# Designing a minibinder for a GIY-YIG domain protein

The target is a GIY-YIG domain-containing protein from the Microgenomates group: MSWYLYITRCADGSLYTGITKNLVRRIREHNTDNKLGAKSLRYRRPVALAYYESFATQSEAARREKSIKRWTRKYKLKLIEGFILKNSC

The starting binder has 91 residues: DEIKAMLYVGMMLEGRPVPVEKAAKVFSNLSDKEIDEQVRFIKLYSKKSKKAKKNAKKSSKRNLKYAKKNLSPEDAKGFIKFLEKVLKEVQ

Folding the sequences together gives this model.
Amino acid sequence: MSWYLYITRCADGSLYTGITKNLVRRIREHNTDNKLGAKSLRYRRPVALAYYESFATQSEAARREKSIKRWTRKYKLKLIEGFILKNSC
Amino acid sequence: DEIKAMLYVGMMLEGRPVPVEKAAKVFSNLSDKEIDEQVRFIKLYSKKSKKAKKNAKKSSKRNLKYAKKNLSPEDAKGFIKFLEKVLKEVQ
């Protein structure tokens, strides 16, 4: 069972970072469910998956989440760009 | 596969090139329900972003032409179905 760190690109162009055990369900919740989706995303949705990493444990994913949340937008975009290039080949 | 499909859809909305051969393989493994969910997502995103709407339509036209020309119908069936639904439903 894997934990995911993910970054979404919101409809307003902003970035959102989170963790989850079920990436597909969590993105669906953010986009479709006013109760289960993040409150901070309510007026920024829909959100599109831009980045993910898998981890064996919640603690590892949470540590990564805490680190990335402190990053500037510029550094988050660099992370996303490298990931997209890797997955485009 | 559904995670990869979401990633490729995100690329389309950003106007980025999609690896059509890989996307065709991923979408061939999706159910019709999963394909419809991706179409619904693009429709929702397009209502909120005119730039993303333009990007998705352009990408769908380009990728559809490529897939029909270069891939067997059997290998590309799911992806072609997806792209045709996007072009029909995203106006």
């Amino acid at each position: 069972m894997s934990w995911y760190l993910y970054i979404t690109r919101c409809a307003d162009g902003s970035l959102y970072t989170g963790i989850t055990k079920n990436l597909v369900r969590r993105i669906r919740e953010h986009n479709t469910d006013n109760k289960l989706g993040a409150k901070s995303l309510r007026y920024r949705r829909p959100v599109a998956l831009a980045y993910y990493e898998s981890f064996a444990t919640q603690s590892e994913a949470a540590r990564r989440e805490k680190s990335i949340k402190r990053w500037t937008r510029k550094y988050k975009l660099k992370l996303i760009e490298g990931f997209i290039l890797k997955n485009s080949c | 596969d559904e995670i990869k499909a979401m990633l490729y859809v995100g690329m389309m909305l950003e106007g980025r090139p999609v690896p059509v051969e890989k996307a065709a393989k991923v979408f061939s493994n999706l159910s019709d329900k999963e394909i419809d969910e991706q179409v619904r997502f693009i429709k929702l995103y397009s209502k909120k972003s005119k730039k993303a709407k333009k990007n998705a339509k352009k990408s769908s036209k380009r990728n559809l032409k490529y897939a029909k020309k270069n891939l067997s119908p059997e290998d590309a069936k799911g992806f072609i179905k997806f792209l045709e639904k996007v072009l029909k439903e995203v106006q």

The target's site includes a helix bearing Val24, Ile27 and Arg28, strand and loop residues around Arg9 and from Pro46 to Tyr52, and the C-terminal stretch from Glu81 to Cys89. The binder meets it mainly through helices 1 and 3. All structures and binding outcomes here are computed, not measured. Each mutant is compared with the parent sequence, meaning the best design up to that point.

## The two contact helices

If we put lysine in place of the binder's Met11, should we expect it to improve?

Prediction: No, expect a large decline. Methionine packs against target Ile84 and Asn87. Lysine keeps Ile84 and hydrogen-bonds to target Ser88, but loses Asn87, as does binder Leu7. The new bond probably cannot repay the cost of putting a charge beside nonpolar Ile84.

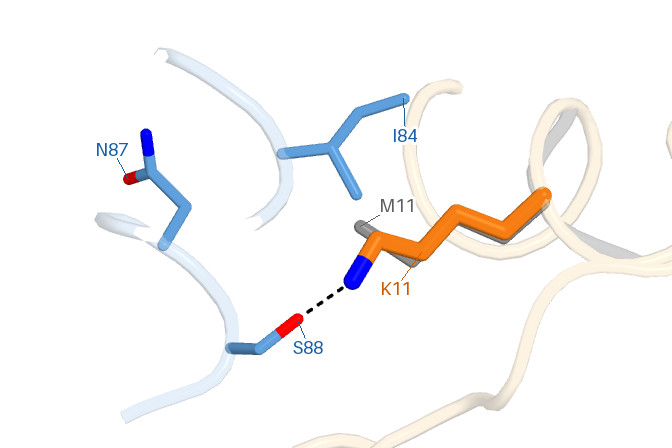
Lysine (orange, new) in place of Met11 (gray, old), with target Ile84, Asn87 and Ser88 (blue). Only one of the repeated predictions is pictured each time, with dashes for its possible hydrogen bonds; only those that persist from model to model count as bonds in the text.

Does a mutant with methionine in place of Phe41, alanine in place of Leu44 and proline in place of Ser49 retain less affinity than the parent sequence?

Prediction: Yes, it retains less. In helix 3, Phe41 covers target Pro46, Val47 and Ala48, whereas methionine only grazes Ile27 and Asn31. Alanine nearly lets go of target Pro46, while the new proline reaches target Ala11. Thinner packing is a plausible cause, though no single change can be blamed.

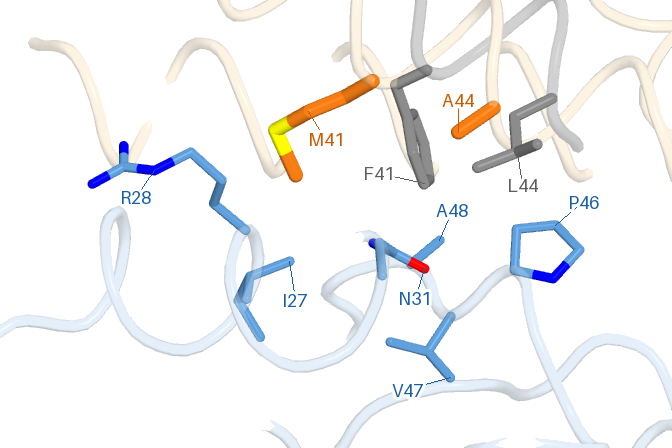
Methionine at binder position 41 and alanine at 44, near target Ile27, Asn31 and Pro46 to Ala48.

Is binding lost with arginine in place of Glu14, histidine in place of Arg16 and asparagine in place of Tyr45?

Prediction: Yes, binding declines. Position 14 trades a salt bridge with target Arg9 for a like charge beside it, and histidine gives up the bridge to target Glu81. Tyr45 hydrogen-bonds to the target backbone at Arg9 and Cys10 and packs on Ala11, Pro46 and Ala48; the shorter asparagine keeps only Pro46. Any of these could contribute.

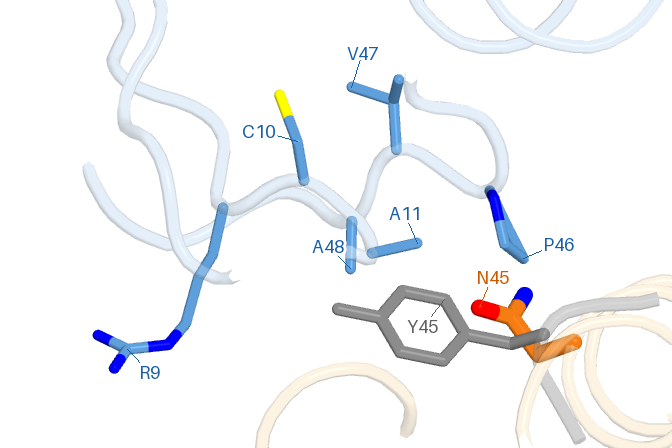
Asparagine in place of Tyr45, with target Arg9 to Ala11 and Pro46 to Ala48.

## Along helix 1

Is a mutant with leucine in place of Met12 likely to gain or lose affinity?

Prediction: Likely to gain, and the change is carried forward. Neither side chain touches the target steadily, so contacts do not explain this. Leucine might steady the binder's own fold.

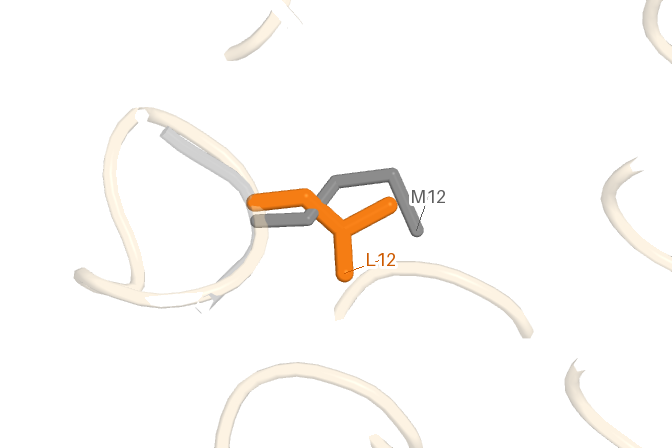
Leucine in place of Met12, with no target residue close enough to draw.

How would binding shift with proline in place of Leu7, phenylalanine in place of Leu13 and glutamine in place of Glu14?

Prediction: It would likely weaken greatly. Leu7 packs against target Ala50, Phe83 and Asn87, while proline meets only Ile84. Phenylalanine reaches target Pro46, glutamine swaps the Arg9 salt bridge for hydrogen bonds to the target backbone, and the whole binder shifts. Proline tends to disrupt helices, making it a suspect, but it is not tested alone.

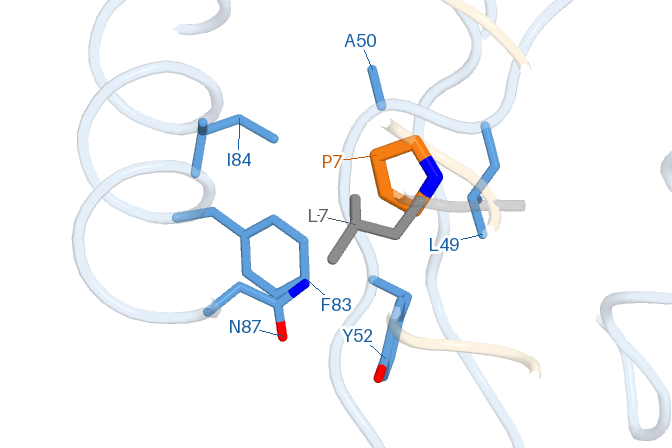
Proline in place of Leu7, among target Leu49, Ala50, Tyr52, Phe83, Ile84 and Asn87.

Should we expect improvement from isoleucine in place of Met6, methionine in place of Leu13 and leucine in place of Lys22?

Prediction: No, expect a steep decline. Met6 spans target Val24, Ile27 and Leu49, and the shorter, branched isoleucine misses Ile27. In helix 2, leucine packs on target Ser88 and Cys89 but cannot make lysine's hydrogen bond to the Cys89 backbone. Position 13 stays marginal. The lost reach and lost bond may both matter.

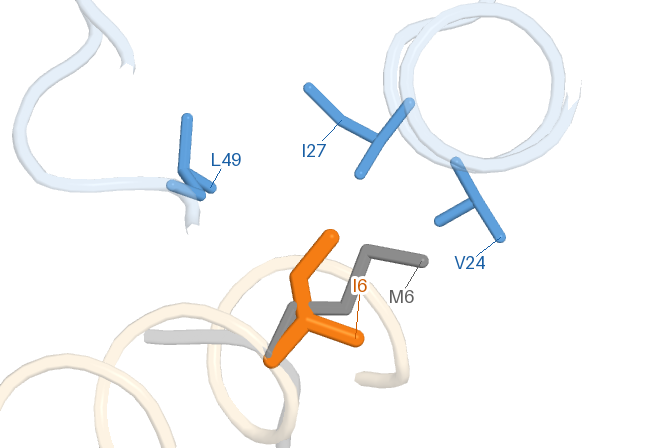
Isoleucine in place of Met6, facing target Val24, Ile27 and Leu49.

Does the mutant with phenylalanine in place of Met11 retain less affinity than the parent sequence?

Prediction: No, it holds more, and becomes the parent sequence. The ring keeps methionine's contacts with target Ile84 and Asn87. Binder Lys4 gains a hydrogen bond to that asparagine, although Leu7 leaves target Ala50. A broad, rigid, nonpolar side chain seems to suit this patch better than flexible methionine or charged lysine.

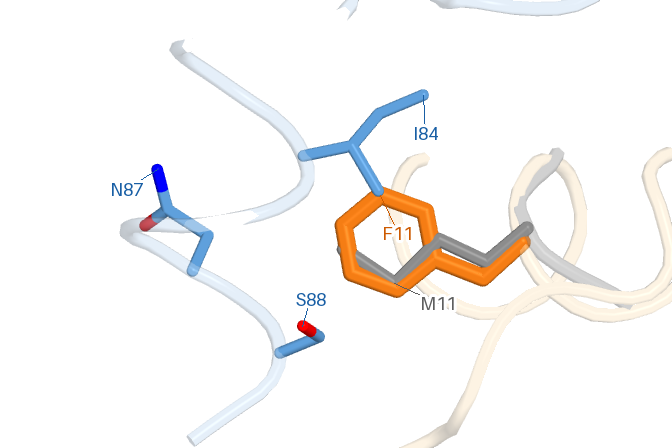
Phenylalanine in place of Met11, beside target Ile84, Asn87 and Ser88.

## Helix 3 and the preceding loop

Is binding lost with tyrosine in place of Phe41?

Prediction: Yes, it declines sharply. Tyrosine hydrogen-bonds to the backbone of target Leu49 and packs on Ile27, but abandons Pro46, Val47 and Ala48. Binder Tyr45 also loses its bond to target Cys10. The added hydroxyl appears to draw the ring off its nonpolar seat, which the earlier methionine also vacates.

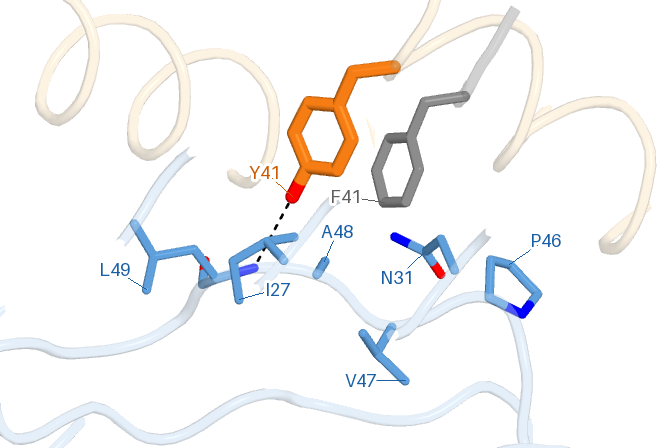
Tyrosine in place of Phe41, with target Ile27, Asn31 and Pro46 to Leu49.

Is methionine in place of Ile42 likely to raise or lower affinity?

Prediction: Likely neither; affinity probably holds. Although this position neighbors Phe41, neither residue makes lasting contact with the target. The parent sequence keeps isoleucine.

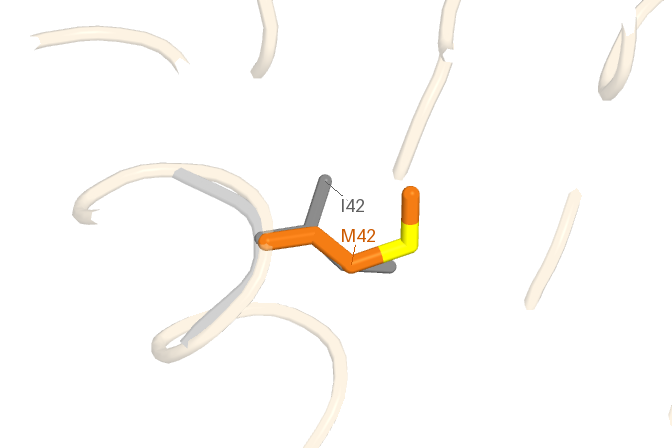
Methionine in place of Ile42, with no target residue in drawing range.

How would binding shift if the binder took on valine in place of Leu30?

Prediction: It would probably not shift. Neither side chain engages the target from this loop, so shortening it removes no contact. Leucine stays.

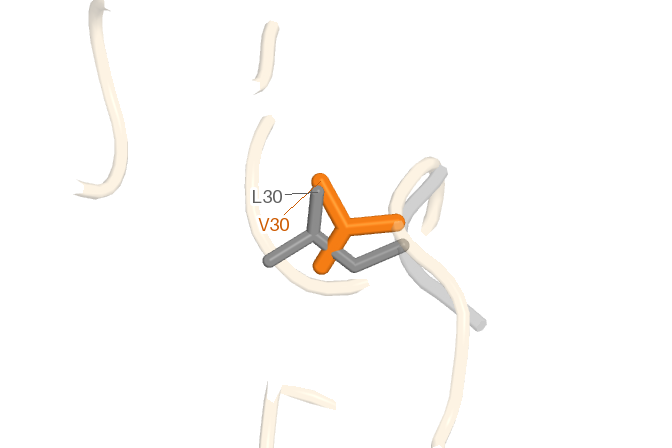
Valine in place of Leu30, too far from the target for any of its residues to appear.

If we introduced lysine in place of Glu37, should we expect the binder to improve?

Prediction: No, expect no meaningful change. Glu37 forms a salt bridge with target Arg28. Lysine makes no steady contact, and binder Glu2 loses its own bridge to that arginine. These pairs apparently add little, perhaps because water competes for the charges. The change is not kept.

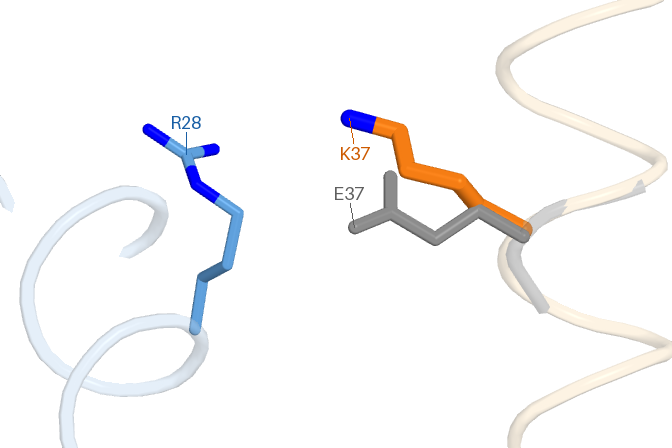
Lysine in place of Glu37, with target Arg28.

## The interface and its margins

Does a mutant with phenylalanine in place of Ile3, leucine in place of Phe11 and phenylalanine in place of Leu44 retain less affinity than the parent sequence?

Prediction: Yes, far less. Phe3 adds target Tyr4 and Val24 to isoleucine's contacts with Leu23 and Tyr52, while position 44 still only brushes the target. Leu11 keeps target Ile84 but loses Asn87, as do binder Lys4 and Leu7. The lysine mutant at position 11 loses that packing too, suggesting it matters, though these three changes cannot be separated.

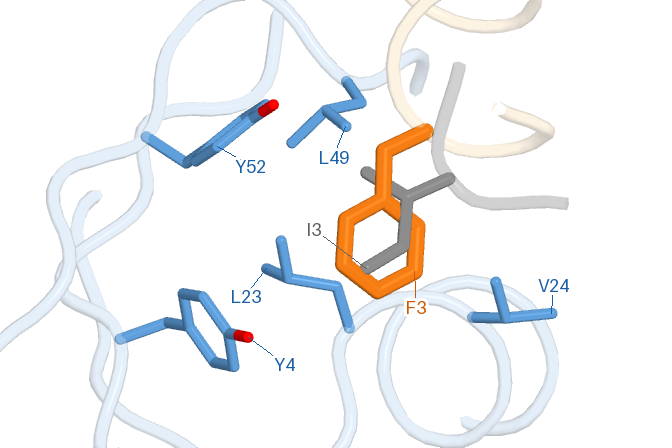
Phenylalanine in place of Ile3, among target Tyr4, Leu23, Val24, Leu49 and Tyr52.

Is binding lost with arginine in place of Lys48?

Prediction: No, it is preserved. At this end of helix 3, lysine packs on target Ala11. Arginine adds packing on Pro46 and a hydrogen bond to the Arg45 backbone, yet the extra contacts bring no clear benefit. Lysine remains.

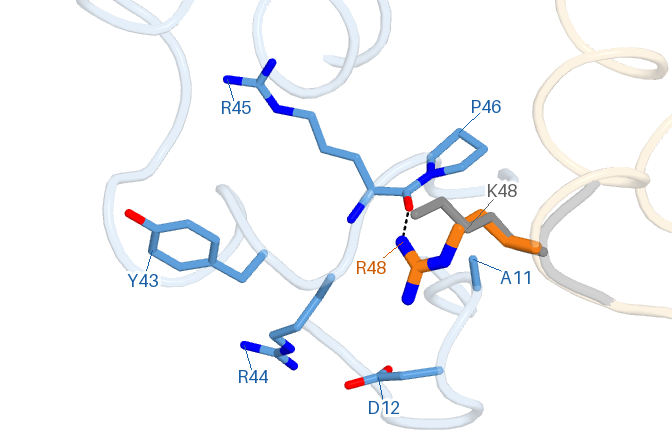
Arginine in place of Lys48, near target Ala11, Arg45 and Pro46.

Is a mutant with alanine in place of Glu14, valine in place of Ser60 and isoleucine in place of Leu71 likely to gain or lose affinity?

Prediction: Likely to gain, and all three changes enter the parent sequence. Alanine gives up the salt bridge with target Arg9 and merely skims it, while binder Leu7 gains packing on target Leu49. Positions 60, in helix 4, and 71, in a loop, make no steady target contact. The bridge seems dispensable here, but the source of the gain is unresolved.

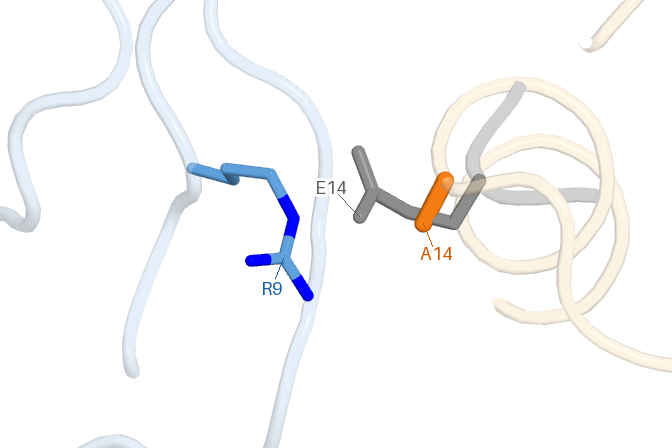
Alanine in place of Glu14, beside target Arg9.

How would binding shift with glutamate in place of Tyr8?

Prediction: It would likely weaken a great deal. Tyr8, in helix 1, has only a glancing contact with target Asn87, and glutamate has no steady one. However, binder Leu7 also loses target Asn87, and Phe11 loses target Ser88. The tyrosine may help hold these neighbors in position.

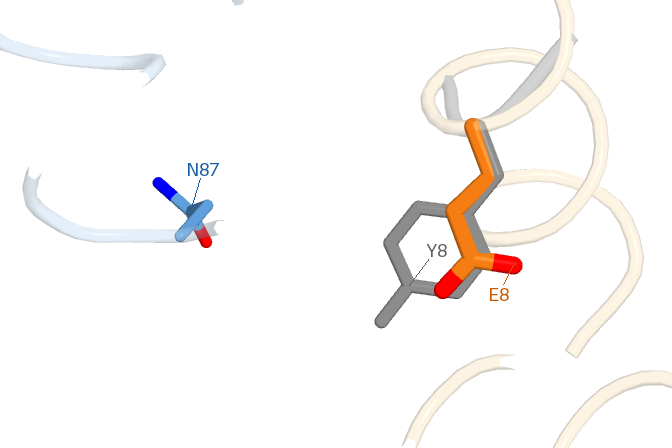
Glutamate in place of Tyr8, with target Asn87.

Should we expect valine in place of Leu44 to improve the binder?

Prediction: No, expect about the same binding. Valine packs on target Pro46, which leucine only brushes in the parent sequence, but this small contact apparently counts for little. The change is not adopted.

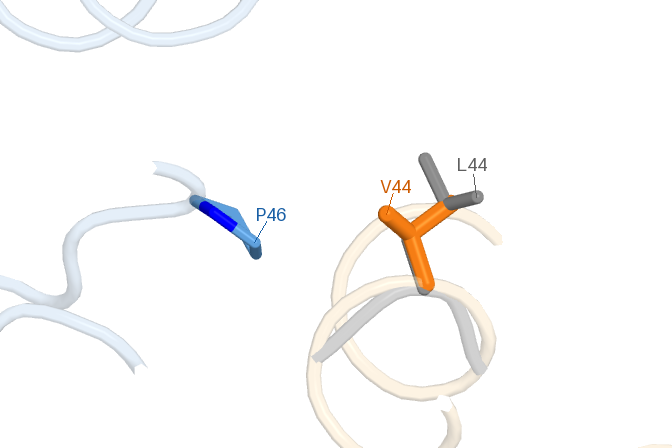
Valine in place of Leu44, next to target Pro46.

## What this target wants

The best design carries Phe11, Leu12, Ala14, Val60 and Ile71. It is predicted to bind far better than the start, with a confidently modelled interface: DEIKAMLYVGFLLAGRPVPVEKAAKVFSNLSDKEIDEQVRFIKLYSKKSKKAKKNAKKSVKRNLKYAKKNISPEDAKGFIKFLEKVLKEVQ

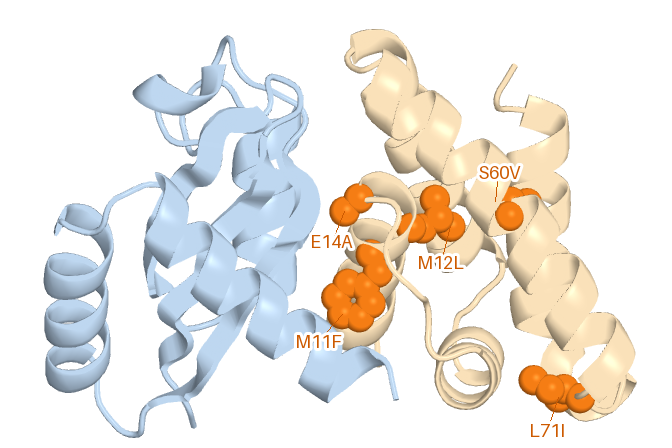
The final complex, with the target pale blue, the binder pale orange and the changed side chains as orange spheres.

The predictions favor nonpolar packing from two helices. The clearest preferences are phenylalanine at binder position 11, against target Ile84, Asn87 and Ser88, and phenylalanine at 41, over target Pro46 to Ala48. They also favor keeping Tyr8 and having leucine at 12, despite little direct contact.

Evidence for the other contacts comes only from combined changes. It supports keeping nonpolar Ile3, Met6 and Leu7 along helix 1, Tyr45 and Lys22 for hydrogen bonds to the target backbone, and Arg16 opposite target Glu81.

The predictions argue against lysine at 11, glutamate at 8, a hydroxyl on the ring at 41 and, less certainly, proline within helix 1. Salt bridges to target Arg9 and Arg28 look optional, and new hydrogen bonds do not appear to compensate for displaced packing.